Changing an antibody Fv against a bacterial ferredoxin

A proline, set between a cysteine and a valine in a surface loop, is the landmark of our site. The target is a bacterial ferredoxin, a small electron carrier, and the binder is an antibody Fv.

Target: MPYVITEPCIGVKDASCVDVCPVDCIHTADEAEMYYIDPDSCIDCSACVNVCPVDAIYSTYDMPAGQERFEEVNAAFFRDRP

Starting binder: VH: QVQLQESGPGLVKPSETLSLTCTVSGGSISDSNAWWGWIRQPPGKGLEWIGSIFYSGITLYNPSLKSRVTISVDTSKNQFSLKMNSMTAADTAVYYCARDSKYSRRSGYYGGSQELAYWGQGTLVTVSS VL: QSALTQPPSVSGAPGQRVAISCTGSSANLGRYKYVHWYQQLPRTAPKLLIYGNSNRASGVPDRFSGSQSGTSASLVITGLQPEDEADYFCQSWDSSLSAFVFGTGTKVTVL

Predicted starting complex, target first:
């Protein structure tokens, strides 16, 4: 199951998760309010989970209540980009 | 330019432990963008990923080898290491250390696997009685 | 049973086009859709050639190109040169093996 970046990342955008991703599947843009995980590239290694300072990253299997919409938020970021 | 060099014994007896070190020069192993890997190639055959390490100590291992492999990093010496227990003749190979390029982050492409842009020259390890 | 299968050899005369296939499965190329290619000259370490399906690494001539579709990828060399004689390997992640995997390798011979 891919990992997902959730609401606590909004307005924080700490780059620690990007740095540790072994396959570089975590991205953002200057105008975006958070970082996003590409579900089509994520290898499910969990390396990013414990480096997040706001504990925003969960597997799709373990999503906190109220955070389910972020599966689509992460995926949609990559569909609209080259 | 980052350069990598493997060092360690070229001959290992069956059942003993292989210990290899990769020394990094021309750049710091603490580069927060890089994963450092071990890959092997039996003579005349293909490549097998052994495992990779981030400078913080976070590791990924090939599950086929995980039970007998330990990869470690020493940032103060700018080195990372491979230990492989219980060596057999099937483990005879050239062993390479390597570093990913992180090209997808820098180029804006969204990539899936480690693109290994920097390789050591390799060291042959023969397992012989 | 290799996760990424390549033809053992291909050949061409100088100036010709050769293509190298990399055939995978839903566990690798079908899911992750990105492949890297490596060139290995005799008795040397592999060298990154193409990353992310189609992007040339620094210093790689434009006669090398790559593509990926479905569960397969292809490396094409146009204007084949004598120095292109080498082994070529594709690479991807495989979710069933939980490992980075390399293709079986293709020897390119320049006639």
């Amino acid at each position: 199951m891919p990992y997902v970046i959730t609401e606590p990342c909004i307005g924080v955008k700490d780059a620690s998760c990007v740095d540790v991703c072994p396959v570089d599947c975590i991205h953002t843009a200057d105008e975006a309010e958070m970082y996003y995980i590409d579900p089509d590239s994520c290898i499910d290694c969990s390396a990013c989970v414990n480096v997040c300072p706001v504990d925003a990253i969960y597997s799709t299997y373990d999503m906190p209540a109220g955070q389910e919409r972020f599966e689509e938020v992460n995926a949609a970021f990559f569909r609209d980009r080259p | 330019q980052v350069q990598l060099q493997e060092s360690g014994p070229g001959l290992v007896k069956p059942s003993e432990t292989l210990s290899l070190t990769c020394t990094v020069s021309g750049g710091s192993i603490s580069d927060s963008n890089a994963w450092w890997g071990w890959i092997r190639q039996p003579p005349g055959k293909g490549l097998e990923w052994i495992g990779s390490i981030f400078y913080s100590g976070i590791t990924l291992y090939n599950p086929s080898l995980k039970s007998r492999v330990t990869i470690s990093v020493d940032t103060s010496k700018n080195q990372f290491s491979l230990k492989m227990n219980s060596m057999t003749a099937a483990d005879t190979a050239v062993y390479y250390c390597a570093r990913d390029s992180k090209y997808s982050r820098r180029s804006g492409y969204y990539g899936g696997s480690q693109e290994l842009a920097y390789w050591g020259q390799g060291t042959l390890v023969t397992v012989s009685s | 049973q290799s996760a990424l299968t390549q033809p053992p050899s291909v050949s061409g005369a100088p100036g010709q086009r050769v293509a190298i296939s990399c055939t995978g499965s839903s566990a690798n190329l079908g899911r992750y859709k990105y492949v890297h290619w490596y060139q290995q000259l005799p008795r040397t370490a592999p060298k990154l050639l193409i990353y992310g399906n189609s992007n040339r690494a620094s210093g790689v001539p434009d006669r090398f190109s790559g593509s990926q579709s479905g569960t397969s990828a292809s490396l094409v060399i146009t204007g084949l040169q004598p120095e292109d004689e080498a082994d070529y390997f594709c690479q991807s992640w495989d979710s069933s093996l939980s490992a980075f995997v390399f293709g079986t390798g293709t020897k390119v011979t320049v006639l």

Nothing here is measured in a laboratory: structures and outcomes alike are computed. HC and LC mark the binder's heavy and light chains, each numbered sequentially. Every design is built on, and compared with, the best so far, called the reference. We begin with HC Trp35 and HC Leu60 resting on that proline, target Pro22.

Design 1. Which better describes the HC S32I variant: a stronger binder than the reference, or a weaker one? Prediction: a weaker one. In CDR-H1, HC Ser32 lies against target Asp19, whereas isoleucine finds no steady partner and the binder shifts. A branched hydrocarbon is plausibly a poor neighbour for a carboxylate. The reference stays.

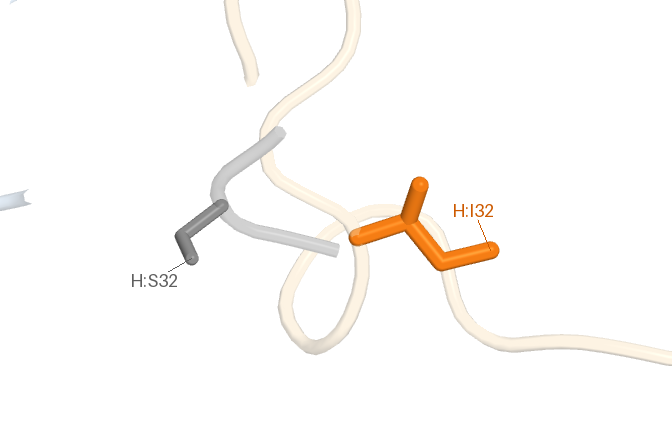
HC S32I, with the old binder laid onto the new pose, old side chain gray and new one orange; target residues, blue elsewhere, are too distant to draw. Throughout, dashed lines are the polar contacts of just the one model drawn; the discussion ignores those that don't recur across predictions.

Design 2. Is it true that HC G108W with LC R31Y would impair recognition? Prediction: no, recognition stays about steady. HC Trp108 reaches target Asp30, where glycine had no regular contact. LC Arg31 had a hydrogen bond to the backbone of target Cys42, while tyrosine leans on target Arg81. The pose moves, and gains and losses may cancel. Neither change is kept.

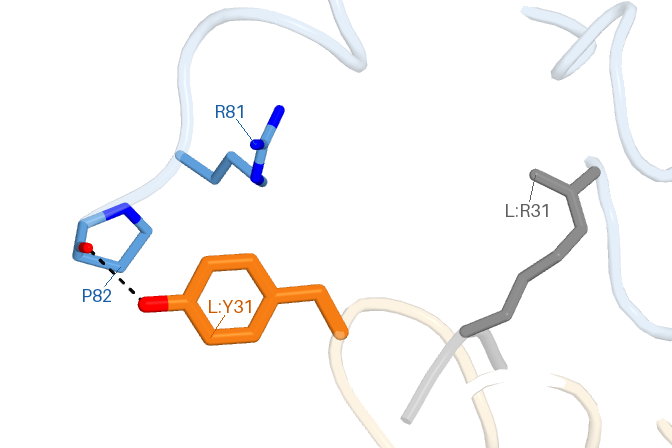
LC R31Y with target Arg81 and Pro82, the old binder laid onto the new pose.

Design 3. Were the binder to carry HC F54L, how would it fare? Prediction: likely better than the reference. In CDR-H2, HC Phe54 covers target Asp19 and Val20; leucine covers Val20 and Ala47, a wholly nonpolar pair. As the pose adjusts, HC Trp35 also reaches target Ala47 and LC Tyr32 hydrogen-bonds to the backbone of target Ser41, though LC Phe100 leaves target Val23. The smaller hydrophobe seems to let the binder settle more snugly. This becomes the reference.

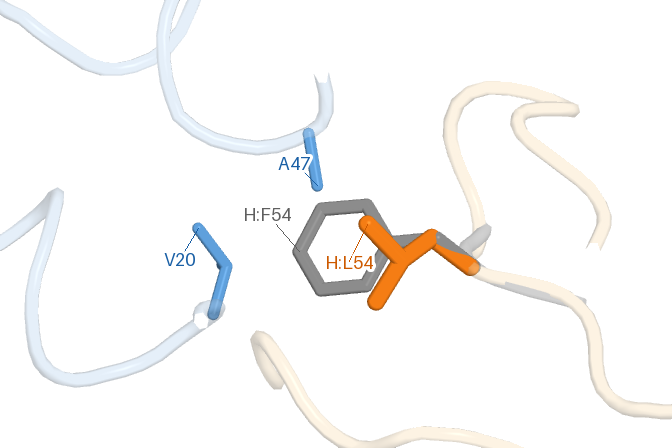
HC F54L with target Val20 and Ala47, the old binder laid onto the new pose.

Design 4. If HC K102I and HC G111P were the only differences, would binding remain the same? Prediction: no, it would decrease sharply. HC position 102 only grazes target Asp19, before and after. HC Gly111 brushes target Asp24, while proline presses on target Val18, and HC Arg105 leaves that valine. Losing a positive charge near an acid could hurt, as could stiffening CDR-H3; we cannot separate the two. Both are dropped.

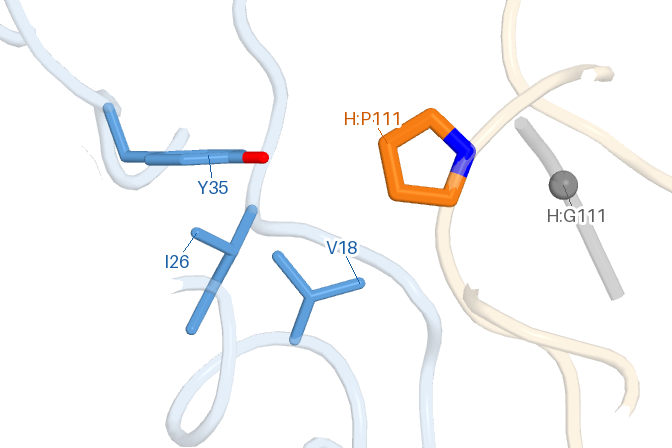
HC G111P with target Val18, Ile26 and Tyr35, the old binder laid onto the new pose.

Design 5. What binding outcome should we expect of HC W35V? Prediction: likely much impaired. HC Trp35, in CDR-H1, hydrogen-bonds to the backbone of target Val20 and lies across Pro22 and Ala47. Valine has neither the indole NH nor the broad ring, which may be why the variant cannot be placed reliably on the target. Tryptophan stays.

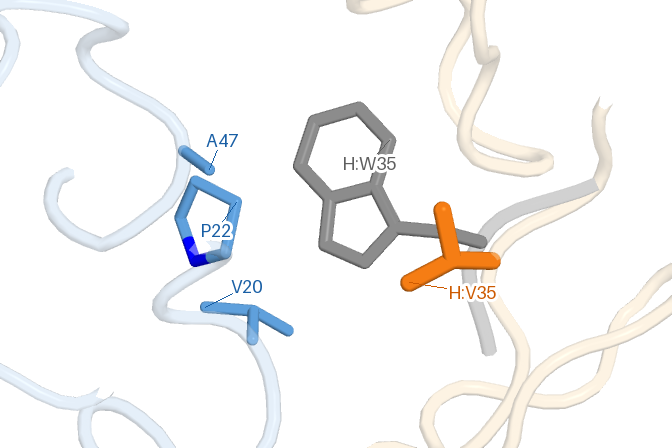
HC W35V with target Val20, Pro22 and Ala47, the variant laid onto the earlier design's pose.

Design 6. Does HC L54F with LC Y32H compromise binding? Prediction: yes, it does. The restored HC Phe54 touches target Val20 and Ala47, just as leucine does. LC Tyr32, in CDR-L1, sits on target Val23 and Ser41 and bonds to the latter's backbone; histidine gives this up and merely skims target His27 and Pro82. Design 3 already favors leucine, so the histidine's share is uncertain. We keep neither.

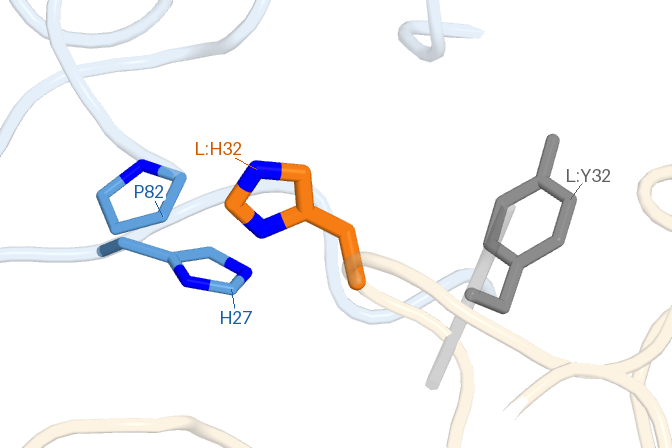
LC Y32H with target His27 and Pro82, the old binder laid onto the new pose.

Design 7. Is the HC R105G variant a stronger binder than the reference, or a weaker one? Prediction: neither; it binds about equally. HC Arg105, in CDR-H3, rests on target Val18 and Asp19, while glycine hardly reaches Val18 and Asp24. A positive side chain beside an acid looks useful, yet this one appears dispensable. The reference is unchanged.

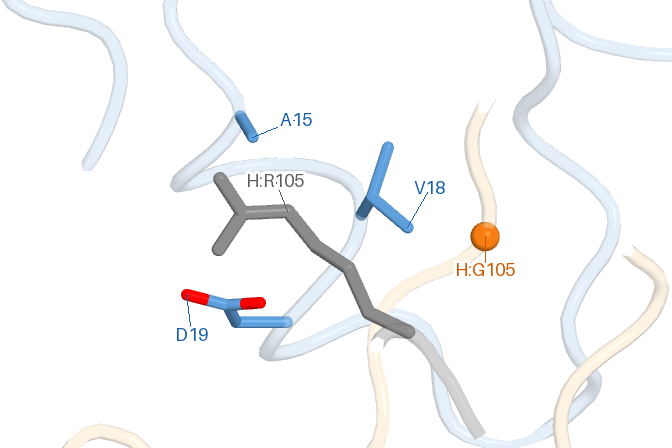
HC R105G with target Ala15, Val18 and Asp19.

Design 8. HC L54S with HC Q114E would impair recognition: true or false? Prediction: true, and severely. HC Leu54 covers target Val20 and Ala47, and HC Gln114 just brushes target Pro22; the variant yields no trustworthy pose. Serine removes nonpolar cover, and glutamate adds negative charge facing an acidic protein. Either could be responsible, and both are discarded.

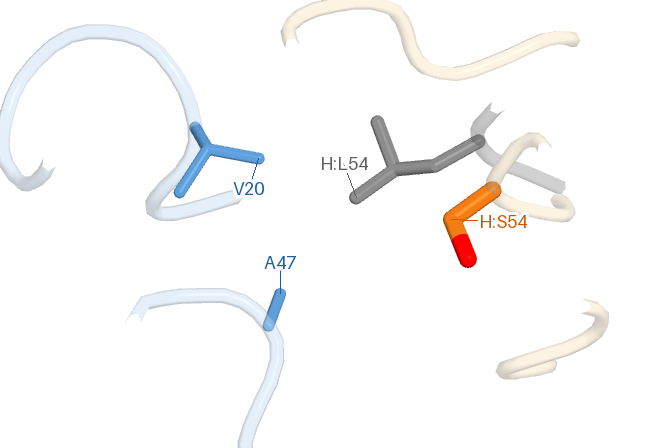
HC L54S with target Val20 and Ala47.

Design 9. With HC I58S, how would the binder fare? Prediction: likely far worse than the reference. HC Ile58, in CDR-H2, lies on target Ala47, but serine holds no lasting contact. The binder shifts, and LC Tyr32 loses both target Val23 and its bond to Ser41. This small nonpolar contact seems to steady the whole pose, so isoleucine remains.

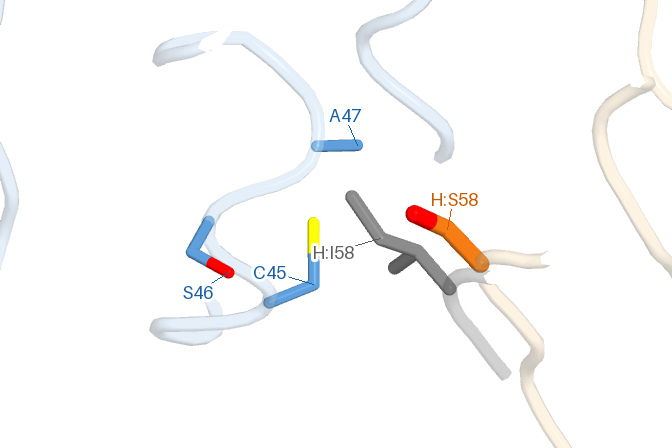
HC I58S with target Cys45, Ser46 and Ala47.

Design 10. Would binding remain the same with only HC L60Y and HC S113Q? Prediction: no, it would fall steeply. HC Tyr60 retains leucine's contacts with target Pro22 and Ile43. HC Ser113, in CDR-H3, nestles against target Pro22 and Val23 and bonds to the proline's backbone, whereas glutamine loses its footing. The pose shifts and LC Tyr32 loses contacts too. Glutamine may be too long here, although the larger tyrosine could also contribute. Neither carries forward.

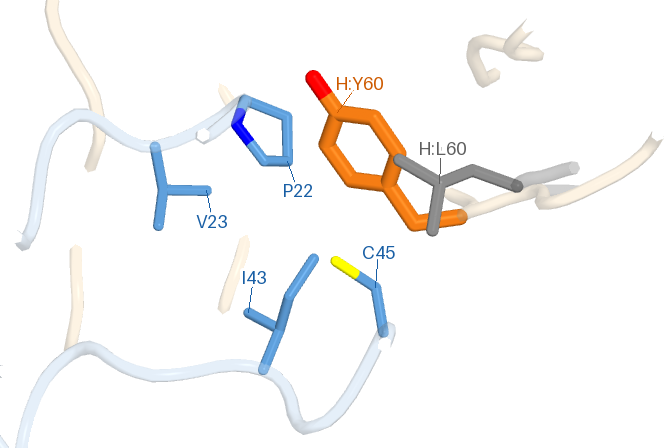
HC L60Y with target Pro22, Val23, Ile43 and Cys45.

Design 11. What do we expect from HC I58T with HC G112D? Prediction: binding is likely much impaired. HC Thr58 lets go of target Ala47 and only grazes Cys45, and LC Tyr32 again loses target Val23 and its Ser41 bond. HC Asp112, like the glycine before it, sits at the fringe of target Asp24, but now brings a like charge. The pattern echoes design 9, though repulsion may add to it. The reference holds.

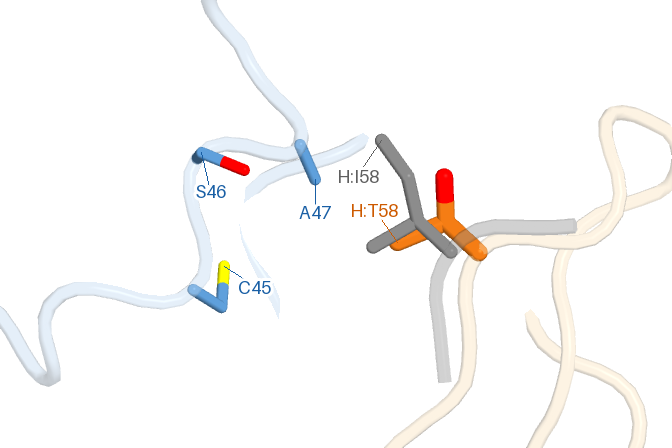
HC I58T with target Cys45, Ser46 and Ala47.

Design 12. Does HC W35F compromise binding? Prediction: yes, greatly. Phenylalanine keeps an aromatic ring where tryptophan covers target Pro22 and Ala47, but it is smaller and cannot donate a hydrogen bond to the Val20 backbone. As with valine, no dependable pose emerges. Aromatic character alone appears insufficient, and we keep tryptophan.

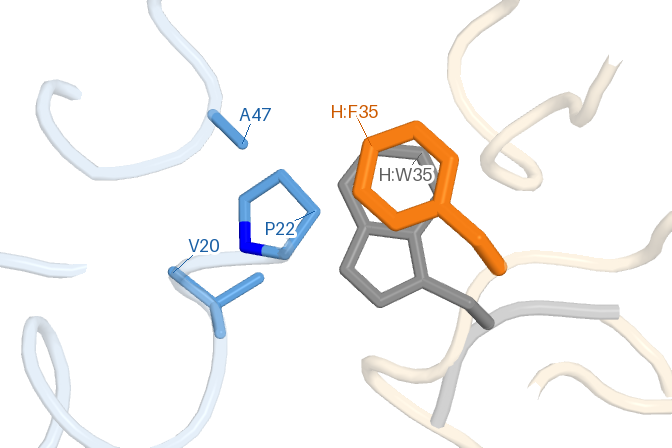
HC W35F with target Val20, Pro22 and Ala47.

Design 13. Does HC E115A with LC W93Y make a stronger binder or a weaker one? Prediction: a stronger one. HC position 115 has no steady target contact either way, and LC Tyr93, in CDR-L3, covers target Val23 and Ile43 as tryptophan does. The new hydrogen bonds form elsewhere: HC Tyr110 to the backbone of target Thr28, and HC Ser113 to target Asp24 and the Cys21 backbone. Removing an acid or trimming a ring may help CDR-H3 seat itself. Both enter the reference.

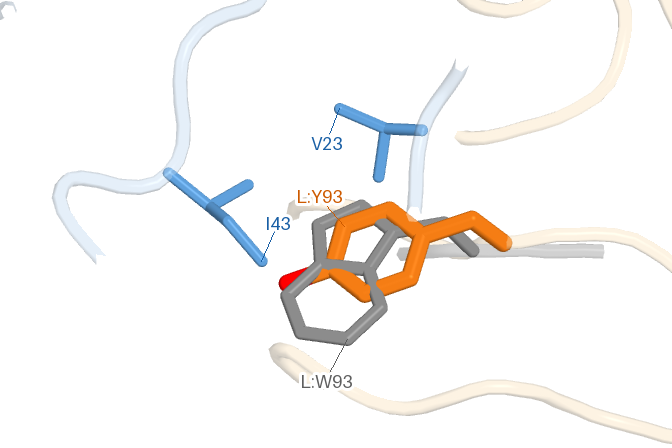
LC W93Y with target Val23 and Ile43.

Design 14. Is it true that HC S113R with LC Y32H would impair recognition? Prediction: yes, it would. HC Ser113 bonds to target Cys21 and Asp24 and touches Pro22; arginine goes to target Asp19 instead, bonding to its backbone. LC His32 exchanges tyrosine's hold on target Val23 and Ser41 for a bond to Asp38. HC Tyr110 also loses target Thr28. The new bonds apparently fail to repay the old, and both changes are set aside.

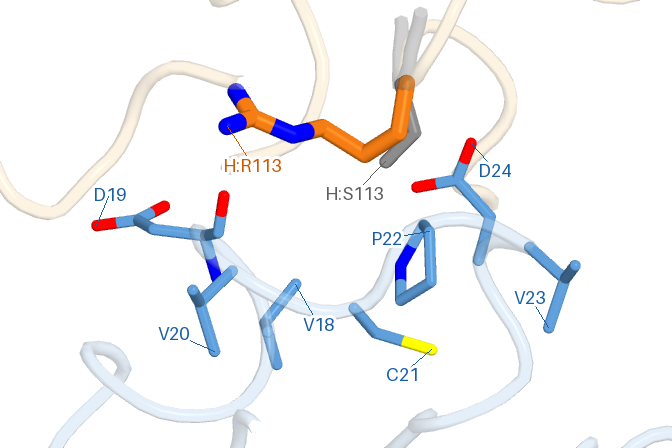
HC S113R with the target stretch from Val18 to Asp24.

Design 15. Were the binder to carry HC S104A and HC S107P, how would it fare? Prediction: likely on par with the reference. In CDR-H3, HC Ser104 only skims target Val18, Asp19 and Asp24, and alanine has no regular partner. HC Pro107 gains contact with target Thr28 and Ala29, which serine lacks. Such peripheral touches seem to count for little. We leave the reference alone.

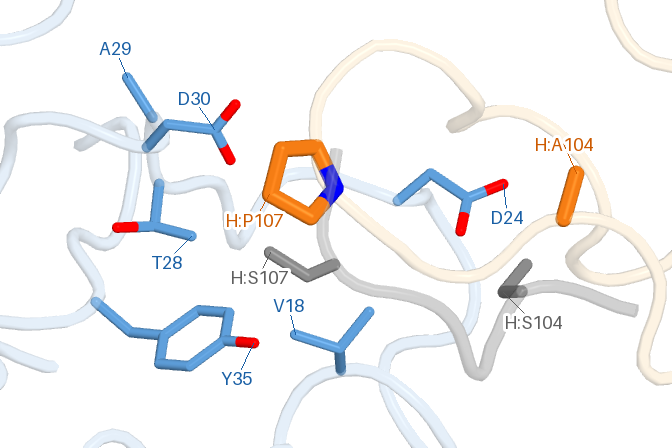
HC S107P and HC S104A with target Val18, Asp24, Thr28, Ala29, Asp30 and Tyr35.

Design 16. If HC N33R and HC Y103L were the only differences, would binding remain the same? Prediction: no, it would increase. HC Asn33, in CDR-H1, touches target Val20. Arginine keeps that contact, extends along Asp19 and hydrogen-bonds to Ser16, and a long, positive side chain should suit this acidic helix. HC position 103 has no steady contact in either form. The contacts point to arginine, but it is never tried alone. The pair joins the reference.

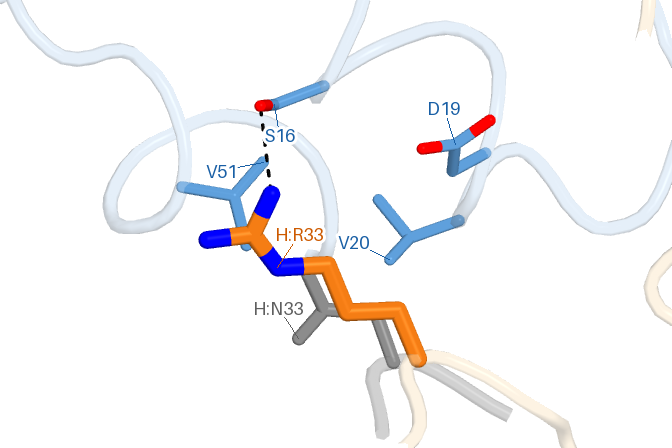
HC N33R with target Ser16, Asp19, Val20 and Val51.

Design 17. What is the expected outcome of HC L60I with HC Y110K? Prediction: binding is likely impaired. HC Ile60 keeps target Pro22 but loses leucine's reach to Ile43. HC Tyr110 lies on target Val18 and His27 and bonds to the Thr28 backbone, while lysine finds no stable partner. HC Ser113 also loses a bond to target Asp24. Added positive charge does not appear to offset the lost packing, so neither change stays.

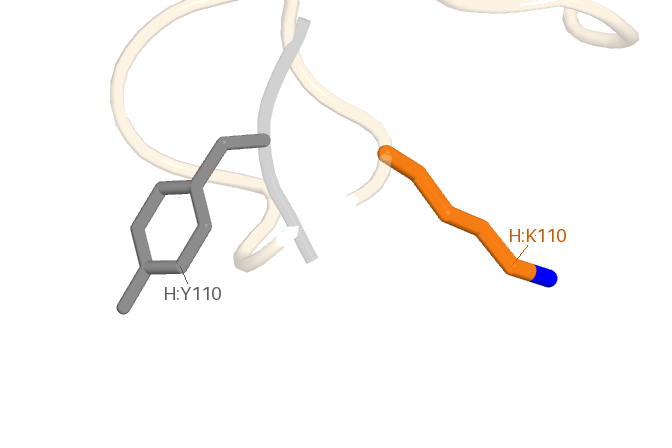
HC Y110K, the old binder laid onto the new pose, with no target residue near enough to draw.

Design 18. Does HC R105V with HC S113W compromise binding? Prediction: yes, it does. HC Val105 gives up arginine's faint touch on target Val18 and Asp19. HC Trp113 lies on target Asp24 without any of serine's hydrogen bonds. The binder shifts, parting HC Tyr110 from target Thr28 and LC Tyr34 from target Asp24. Since design 7 tolerates losing the arginine, the bulky tryptophan is the likelier cause. Both are dropped.

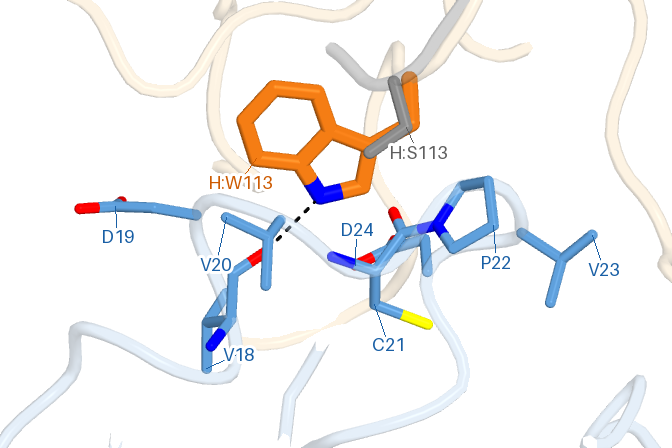
HC S113W with the target stretch from Val18 to Asp24.

The best overall is design 16, carrying HC N33R, F54L, Y103L and E115A with LC W93Y. It is predicted to bind far better than the starting binder, with a confidently modelled interface.

Final binder: VH: QVQLQESGPGLVKPSETLSLTCTVSGGSISDSRAWWGWIRQPPGKGLEWIGSILYSGITLYNPSLKSRVTISVDTSKNQFSLKMNSMTAADTAVYYCARDSKLSRRSGYYGGSQALAYWGQGTLVTVSS VL: QSALTQPPSVSGAPGQRVAISCTGSSANLGRYKYVHWYQQLPRTAPKLLIYGNSNRASGVPDRFSGSQSGTSASLVITGLQPEDEADYFCQSYDSSLSAFVFGTGTKVTVL

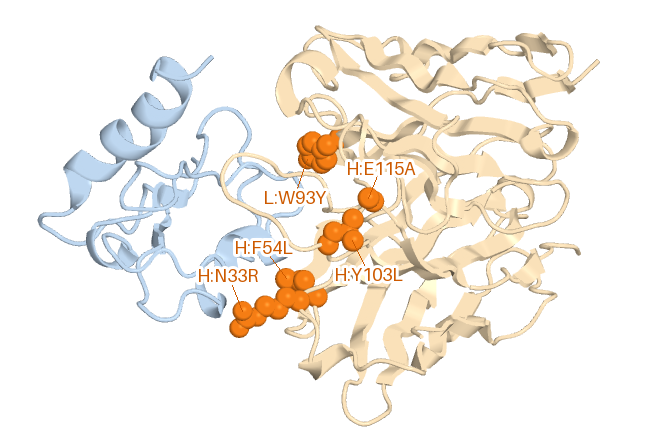
The whole final complex, target pale blue and binder pale orange, with side chains that differ from the start as orange spheres.

So what does this target want? The predictions favor nonpolar cover over its Val20, Pro22 and Ala47, together with hydrogen bonds to its exposed backbone. HC Trp35 supplies both, supported by leucine at HC 54 and isoleucine at HC 58, and these positions have the clearest evidence from single changes.

With less certainty, because the changes come in pairs, the predictions favor a small hydroxyl side chain at HC 113 beside target Cys21 and Asp24, tyrosine at HC 110 against target Val18 and His27, and arginine at HC 33 along target Ser16 and Asp19. Target Val23 and Ile43 suit tyrosines at LC 32 and LC 93, with leucine at HC 60 spanning target Pro22 and Ile43.

They argue against shrinking HC Trp35, putting small polar residues at HC 54 or 58, enlarging HC Ser113, or placing isoleucine at HC 32, and they suggest caution with new acids or with proline at HC 111. HC 104, 105 and 107 appear more forgiving. Even on this acidic target, positive charge is favored only where it comes with a good fit.